Client: A glycine in a loop, flanked by a lysine and a serine, marks the site on my target, a TfoX N-terminal domain-containing protein from Pseudomonadota.

The target is: MAHADEEALKRLLPLLRQLRDIKGLREMKPGIFYLKGSAFIHFHDENGALIADLKKAGGSGFDRYPVDQPPGQRKLVDDAKRRVAKLDED

My starting nanobody is: EVKLVESGGGLVQPGGSLRLSCAASGRTSGIEFMGWYRQTPGKQRDLVAGIFSDGNTEYGDSVKGRFTISRDNTKNTVYLQMNSLKPEDTAVYYCAALKDGPDSPLFKKYWGQGTQVTVSS

This is the structural model for those sequences.
């Protein structure tokens, strides 16, 4: 049970709305965001805890963010914005 | 399990045009994105153009207005029309496909072997 289900994503709607406002991200499925043809953010459920994976700015892989509570949600949004801006620099 | 075959590269003068093709074969169901990346020696592969399963397209800043991505009715072949070519476009062009999403254990990115595009007078 890796991907967050529909009910979990409903609980995250305020967070998802903020992510949808980040220019350059394309949400191909609810809660799955792409940047420049690569998976950038997705969510999963680990024994009832909601976790976001955010693509690392350098190298491969994802950083994990607990997003059940507002502070984790804010950190995810802030870090996502910084990484989008960094990856869009020419 | 998915095979990508590029064609259409070659040598062209500045201002010229080329059309690249990429055909996907094998287990092509679930492809969410197909696109073109390019690479020069010593640098990472950069997105040139891509098309998502819903038809939305994306372009790198340096090629907007000059390149156009399209696909055939089966959605298994994508084309890159490259107009107004510049020496800076010289690179190996790779086709890529993303099968499934990161929410699936089958999620995988596939690459072609690359086709050389050289823009030189």
């Amino acid at each position: 049970m890796a991907h967050a289900d529909e009910e979990a994503l409903k609980r995250l709607l305020p967070l998802l709305r903020q992510l949808r406002d980040i220019k350059g991200l394309r949400e191909m499925k609810p809660g799955i965001f792409y940047l420049k043809g690569s998976a950038f953010i997705h969510f999963h459920d680990e024994n009832g805890a909601l976790i976001a994976d955010l693509k690392k700015a350098g190298g491969s892989g994802f950083d994990r963010y607990p997003v059940d509570q507002p502070p984790g949600q804010r950190k995810l949004v802030d870090d996502a914005k910084r990484r989008v801006a960094k990856l869009d620099e020419d | 399990e998915v095979k990508l075959v590029e064609s259409g590269g070659g040598l062209v003068q500045p201002g010229g045009s080329l059309r690249l093709s990429c055909a996907a074969s094998g287990r092509t169901s679930g492809i969410e994105f197909m696109g073109w990346y390019r690479q020069t020696p010593g640098k990472q592969r950069d997105l040139v153009a891509g098309i998502f399963s819903d038809g939305n397209t994306e372009y790198g800043d340096s090629v907007k207005g000059r390149f156009t991505i399209s696909r055939d009715n089966t959605k298994n072949t994508v084309y890159l029309q490259m107009n107004s070519l510049k020496p800076e476009d010289t690179a190996v062009y790779y086709c890529a496909a993303l099968k499934d999403g990161p929410d699936s254990p089958l999620f995988k990115k596939y690459w072609g072997q690359g086709t050389q595009v050289t823009v030189s007078s």

Consultant: That glycine is Gly37, numbering sequentially along each chain rather than by an antibody scheme. The binder's Phe33 rests on it, while CDR2 covers the target's Arg26 and Met28, and CDR3 reaches its Lys29, Ile32, Tyr34, Ala39 and His42. All structures and binding effects here are computed, not measured, and may be mistaken.

Client: What's the binding verdict on K109L?

Consultant: Unfavorable: weaker predicted binding. Lys109 in CDR3 only brushes the target's Gly37 and Ser38, yet with leucine the binder cannot be placed reliably. This loop may need a polar partner, though such light contact is thin evidence.

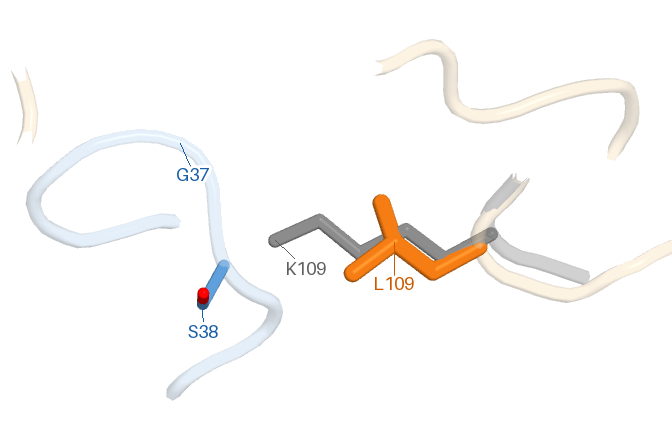
K109L overlaid on the earlier pose near target Gly37 and Ser38, with the old side chain gray, the new one orange and target residues blue. Only one of the repeated predictions is pictured each time, with dashes for its possible hydrogen bonds; the discussion ignores those that don't recur across predictions.

Client: Explain what D103H does to binding.

Consultant: It is predicted to impair it. Asp103 in CDR3 forms a salt bridge with the target's Lys29 and lies against its His3 and Ile32. The histidine mutant has no dependable pose, plausibly because the negative charge facing that lysine is gone.

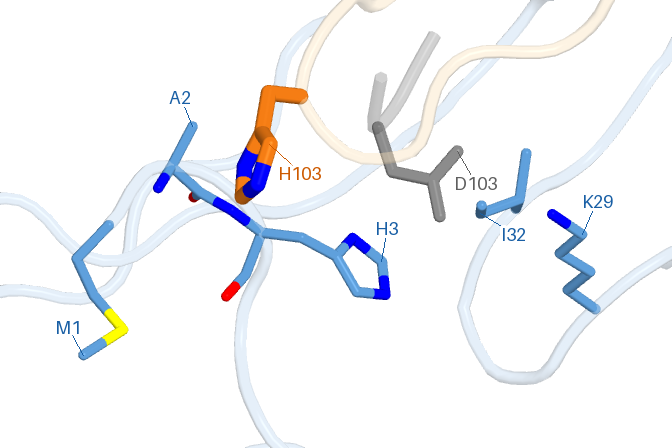
D103H overlaid on the earlier pose, with target His3, Lys29 and Ile32.

Client: How does S104D look for binding?

Consultant: Very promising: predicted binding improves greatly, and this mutant becomes the current lead. Ser104 in CDR3 has no lasting contact, and the aspartate merely grazes the target's Lys29, but the whole pose shifts. The binder's Asp100 gains a salt bridge to Lys29, and its Leu98 settles against target Met28 and Gly37. CDR2 gives up some packing: Phe52 on target Tyr34, Asp54 on Met28 and Asn56 on Arg26. The benefit seems to come from this reseating, perhaps encouraged by extra negative charge near the lysine.

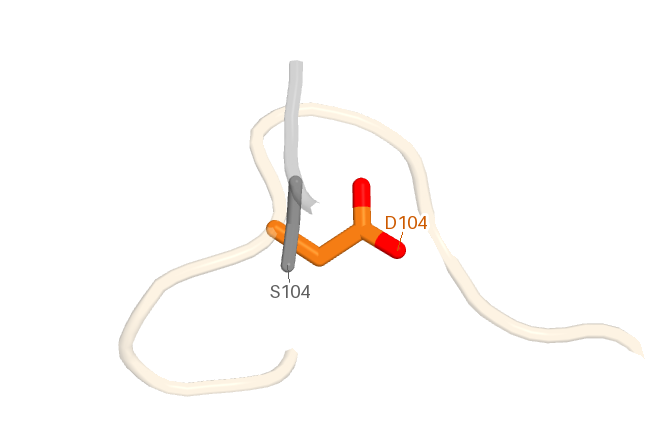
S104D, with no target residue near enough to draw.

Client: Does the L98Y mutant bind more tightly than the current lead?

Consultant: No, far less tightly, by prediction. Leu98 in CDR3 nestles among the target's Met28, Tyr34 and Gly37, and with tyrosine no convincing pose emerges. The long, rigid ring probably overfills a space that suits leucine.

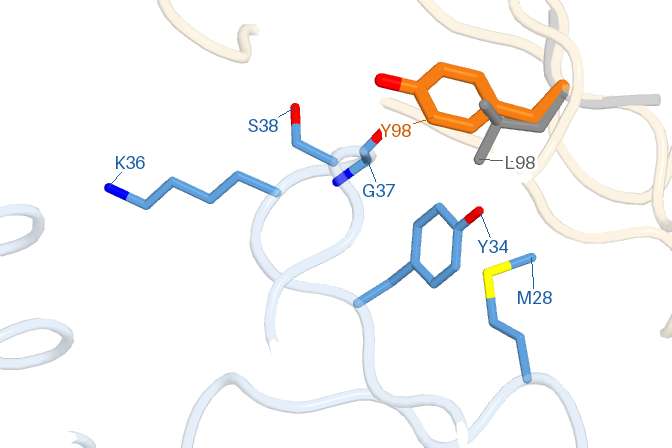
L98Y overlaid on the earlier pose, with target Met28, Tyr34 and Gly37.

Client: Describe how N56D binds compared with the current lead.

Consultant: It is modelled to bind about the same, so it is not kept. Asn56 in CDR2 skims the target's Arg26, and aspartate turns that into a salt bridge. The attraction may only repay the cost of pulling water away from both charges.

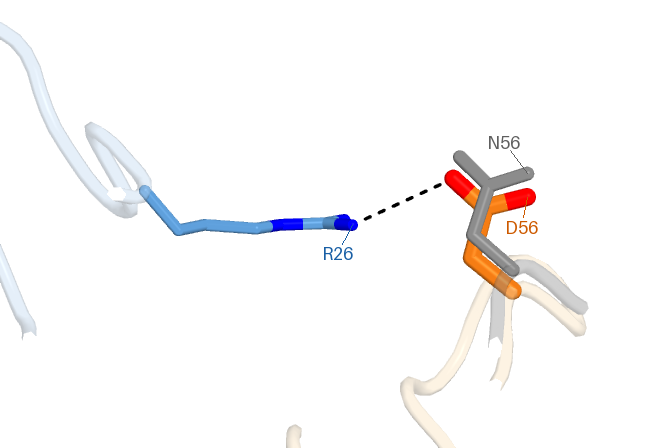
N56D beside target Arg26.

Client: What is the expected binding outcome of D54R?

Consultant: Probably unchanged binding, and Asp54 stays. This CDR2 aspartate pairs with the target's Arg26, whereas arginine finds no stable partner. The binder's Glu32 gains packing on target Met28, which may compensate, or the salt bridge may simply be worth little.

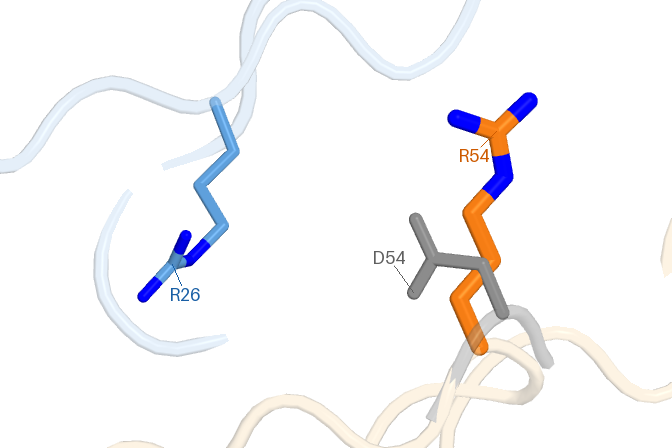
D54R beside target Arg26.

Client: What's the verdict on L106Y?

Consultant: Unfavorable: much weaker predicted binding. Leu106 in CDR3 sits against the target's Ala39 and His42. Tyrosine keeps His42, adds a hydrogen bond to it and reaches target Ile32, but loses Ala39. The new bond apparently cannot make up for a poorer fit.

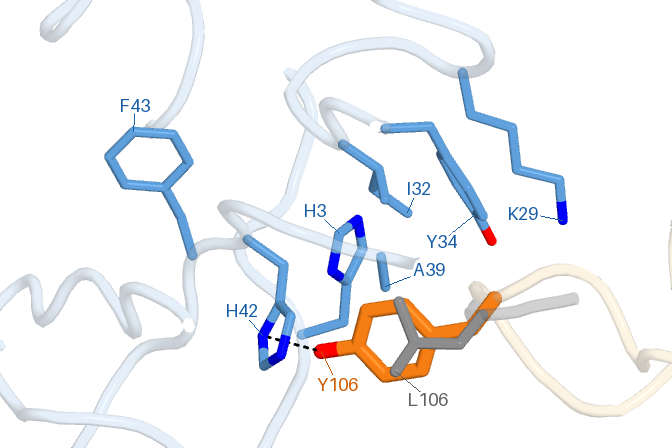
L106Y among target residues including Ile32, Ala39 and His42.

Client: Explain what L106F does to binding.

Consultant: It impairs predicted binding, though less severely than tyrosine. Phenylalanine retains both of leucine's target partners, Ala39 and His42, and adds Ile32. Since both rings fare worse, this spot likely prefers a smaller, branched side chain. Touching more residues need not mean fitting better.

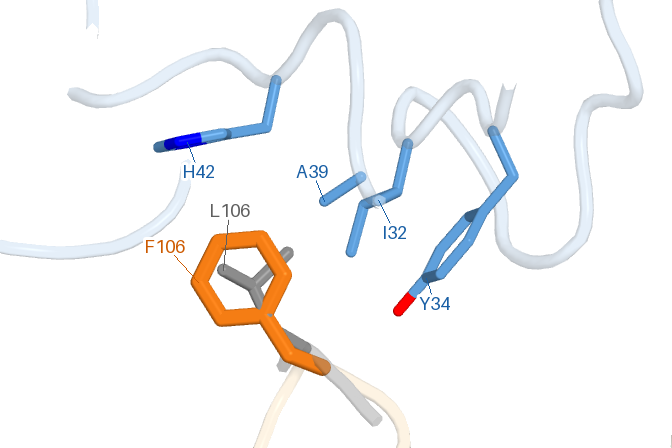
L106F with target Ile32, Tyr34, Ala39 and His42.

Client: How does F52M look?

Consultant: Poor; computed binding deteriorates. Phe52 in CDR2 leans on the target's Arg26 and Met28, and so does methionine, so the contacts don't explain the loss. A flat, rigid ring may offer a better surface than a flexible chain.

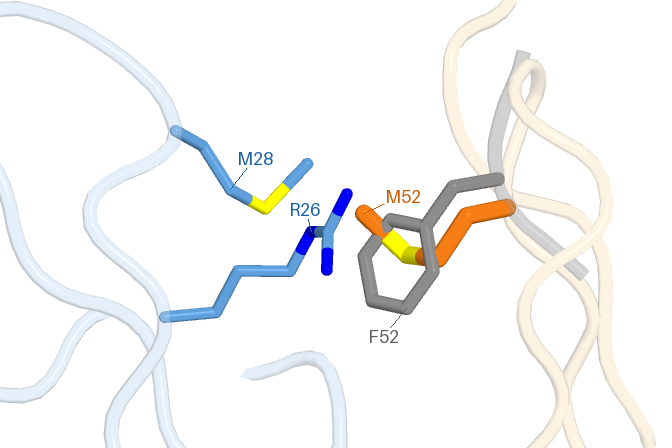
F52M with target Arg26 and Met28.

Client: Does K109Q bind more tightly than the current lead?

Consultant: No, it is predicted to bind far less tightly. In the current lead, the binder's Lys109 hydrogen-bonds to the target's Gly37 backbone and to Ser38. With glutamine, the pose becomes uncertain. Leucine also fares poorly here, so neither grease nor neutral polarity seems to replace lysine's reach and charged tip.

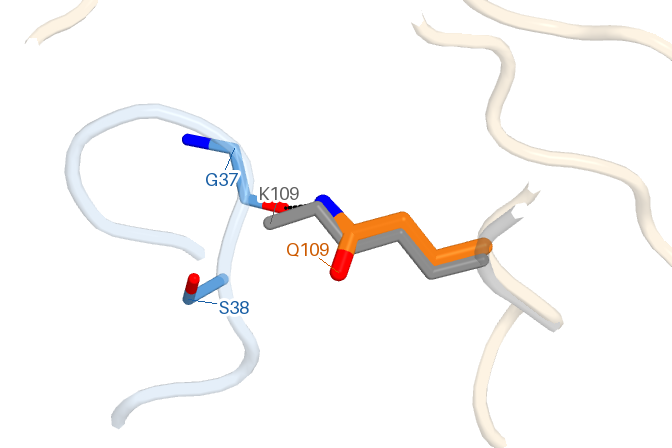
K109Q with target Gly37 and Ser38.

Client: Describe how P102G compares with the current lead.

Consultant: It binds more tightly in the prediction and becomes the current lead, keeping S104D. Pro102 in CDR3 touches the target in the starting design but has no persistent contact by now. Glycine only brushes target Lys29, and the binder's Leu98 loses its packing on target Met28, so contacts hardly account for the gain. Removing proline's backbone constraint may let the loop relax.

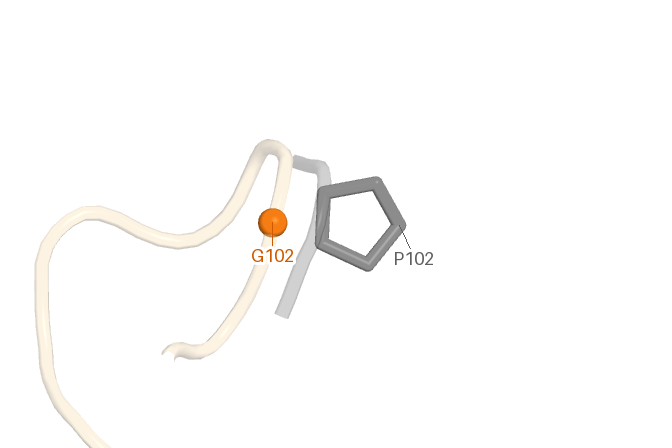
P102G, with no target residue within drawing distance.

Client: What is the expected outcome of F33W?

Consultant: Probably improved binding, and the mutation joins S104D+P102G in the current lead. At this CDR1 position both rings lie on the target's Gly37, and with tryptophan the binder's Leu98 regains target Met28. Glycine leaves its backbone exposed, and the broader ring plausibly covers it better.

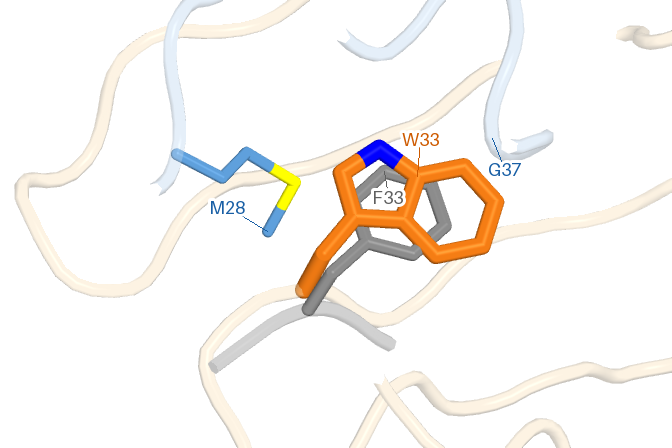
F33W with target Met28 and Gly37.

Client: What's the binding verdict on W33N?

Consultant: Unfavorable: predicted binding is far weaker. The binder's Trp33 covers target Gly37, while the asparagine mutant has no trustworthy pose. With tryptophan ahead of phenylalanine and a small polar residue well behind, aromatic surface appears to be what counts.

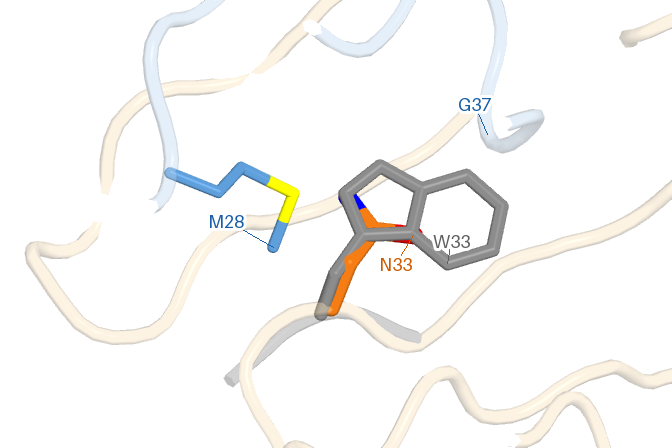
W33N overlaid on the earlier pose, with target Met28 and Gly37.

Client: Explain what E58Y does to binding.

Consultant: It sharply impairs modelled binding. Glu58 in CDR2 lightly touches the target's Lys36 and Gly37, whereas tyrosine presses against Lys36. That contact alone doesn't explain the drop. The ring may crowd the loop, or the lysine may favor a negative charge nearby.

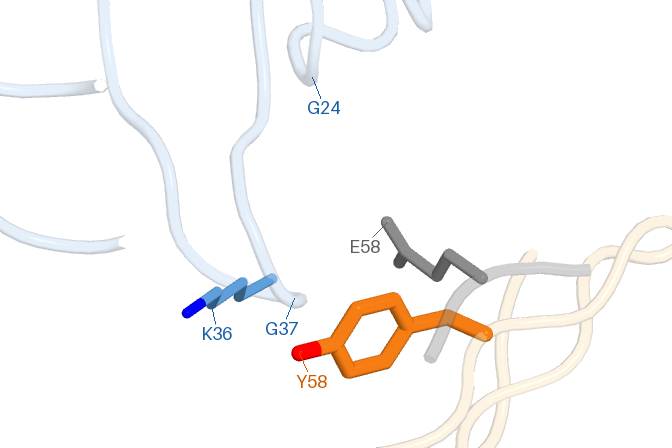
E58Y with target Gly24, Lys36 and Gly37.

Client: How does N56D look on the lead as it now stands?

Consultant: Unremarkable, with predicted binding essentially unchanged, so the binder keeps Asn56. Once again a glancing contact with target Arg26 becomes a salt bridge, which suggests that extra charge pairing there adds little.

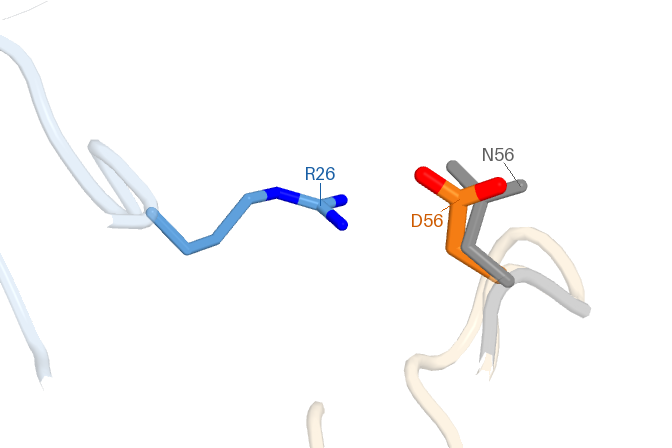
N56D in this later background, beside target Arg26.

Client: Does S29D bind more tightly than the current lead?

Consultant: No, about as tightly, as computed, and it is not carried forward. Neither serine nor aspartate at this CDR1 position holds a contact with the target, so added negative charge does not seem to help just anywhere.

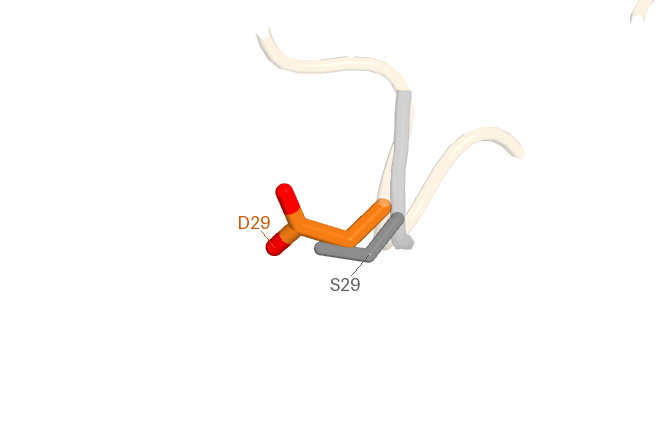
S29D, with no target residue close enough to show.

Client: Which design comes out best overall?

Consultant: F33W+P102G+S104D, which is predicted to bind far better than the start and has a confidently modelled interface.

Its sequence is: EVKLVESGGGLVQPGGSLRLSCAASGRTSGIEWMGWYRQTPGKQRDLVAGIFSDGNTEYGDSVKGRFTISRDNTKNTVYLQMNSLKPEDTAVYYCAALKDGGDDPLFKKYWGQGTQVTVSS

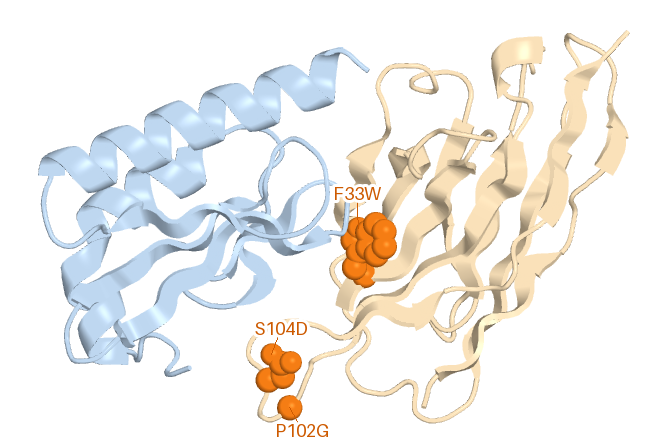
The whole final complex, with the target pale blue, the binder pale orange and the side chains changed by F33W+P102G+S104D as orange spheres.

Client: So what does this target want from a binder?

Consultant: The predictions favor a close fit around the target's Gly37 loop. The binder supplies a broad aromatic ring at 33, Lys109 to hydrogen-bond with target Gly37 and Ser38, and framework Tyr37 to bond with the backbone of target Lys36 and Gly37. Alongside, the binder's Leu98 and Phe107 cover target Met28 and Tyr34, its Leu106 fits target Ala39 and His42, and its Phe52 rests on target Arg26.

Near the target's Lys29, the predictions favor an acidic CDR3, with Asp100 making the salt bridge, aspartate at 104 and flexible glycine at 102. Aspartate also beats histidine at 103 in the starting design.

They disfavor aromatic replacements for the binder's Leu98, Leu106 or Glu58, losing its rings at 33 or 52, and exchanging its Lys109 for a neutral residue. Adding or removing a salt bridge to target Arg26 makes little predicted difference.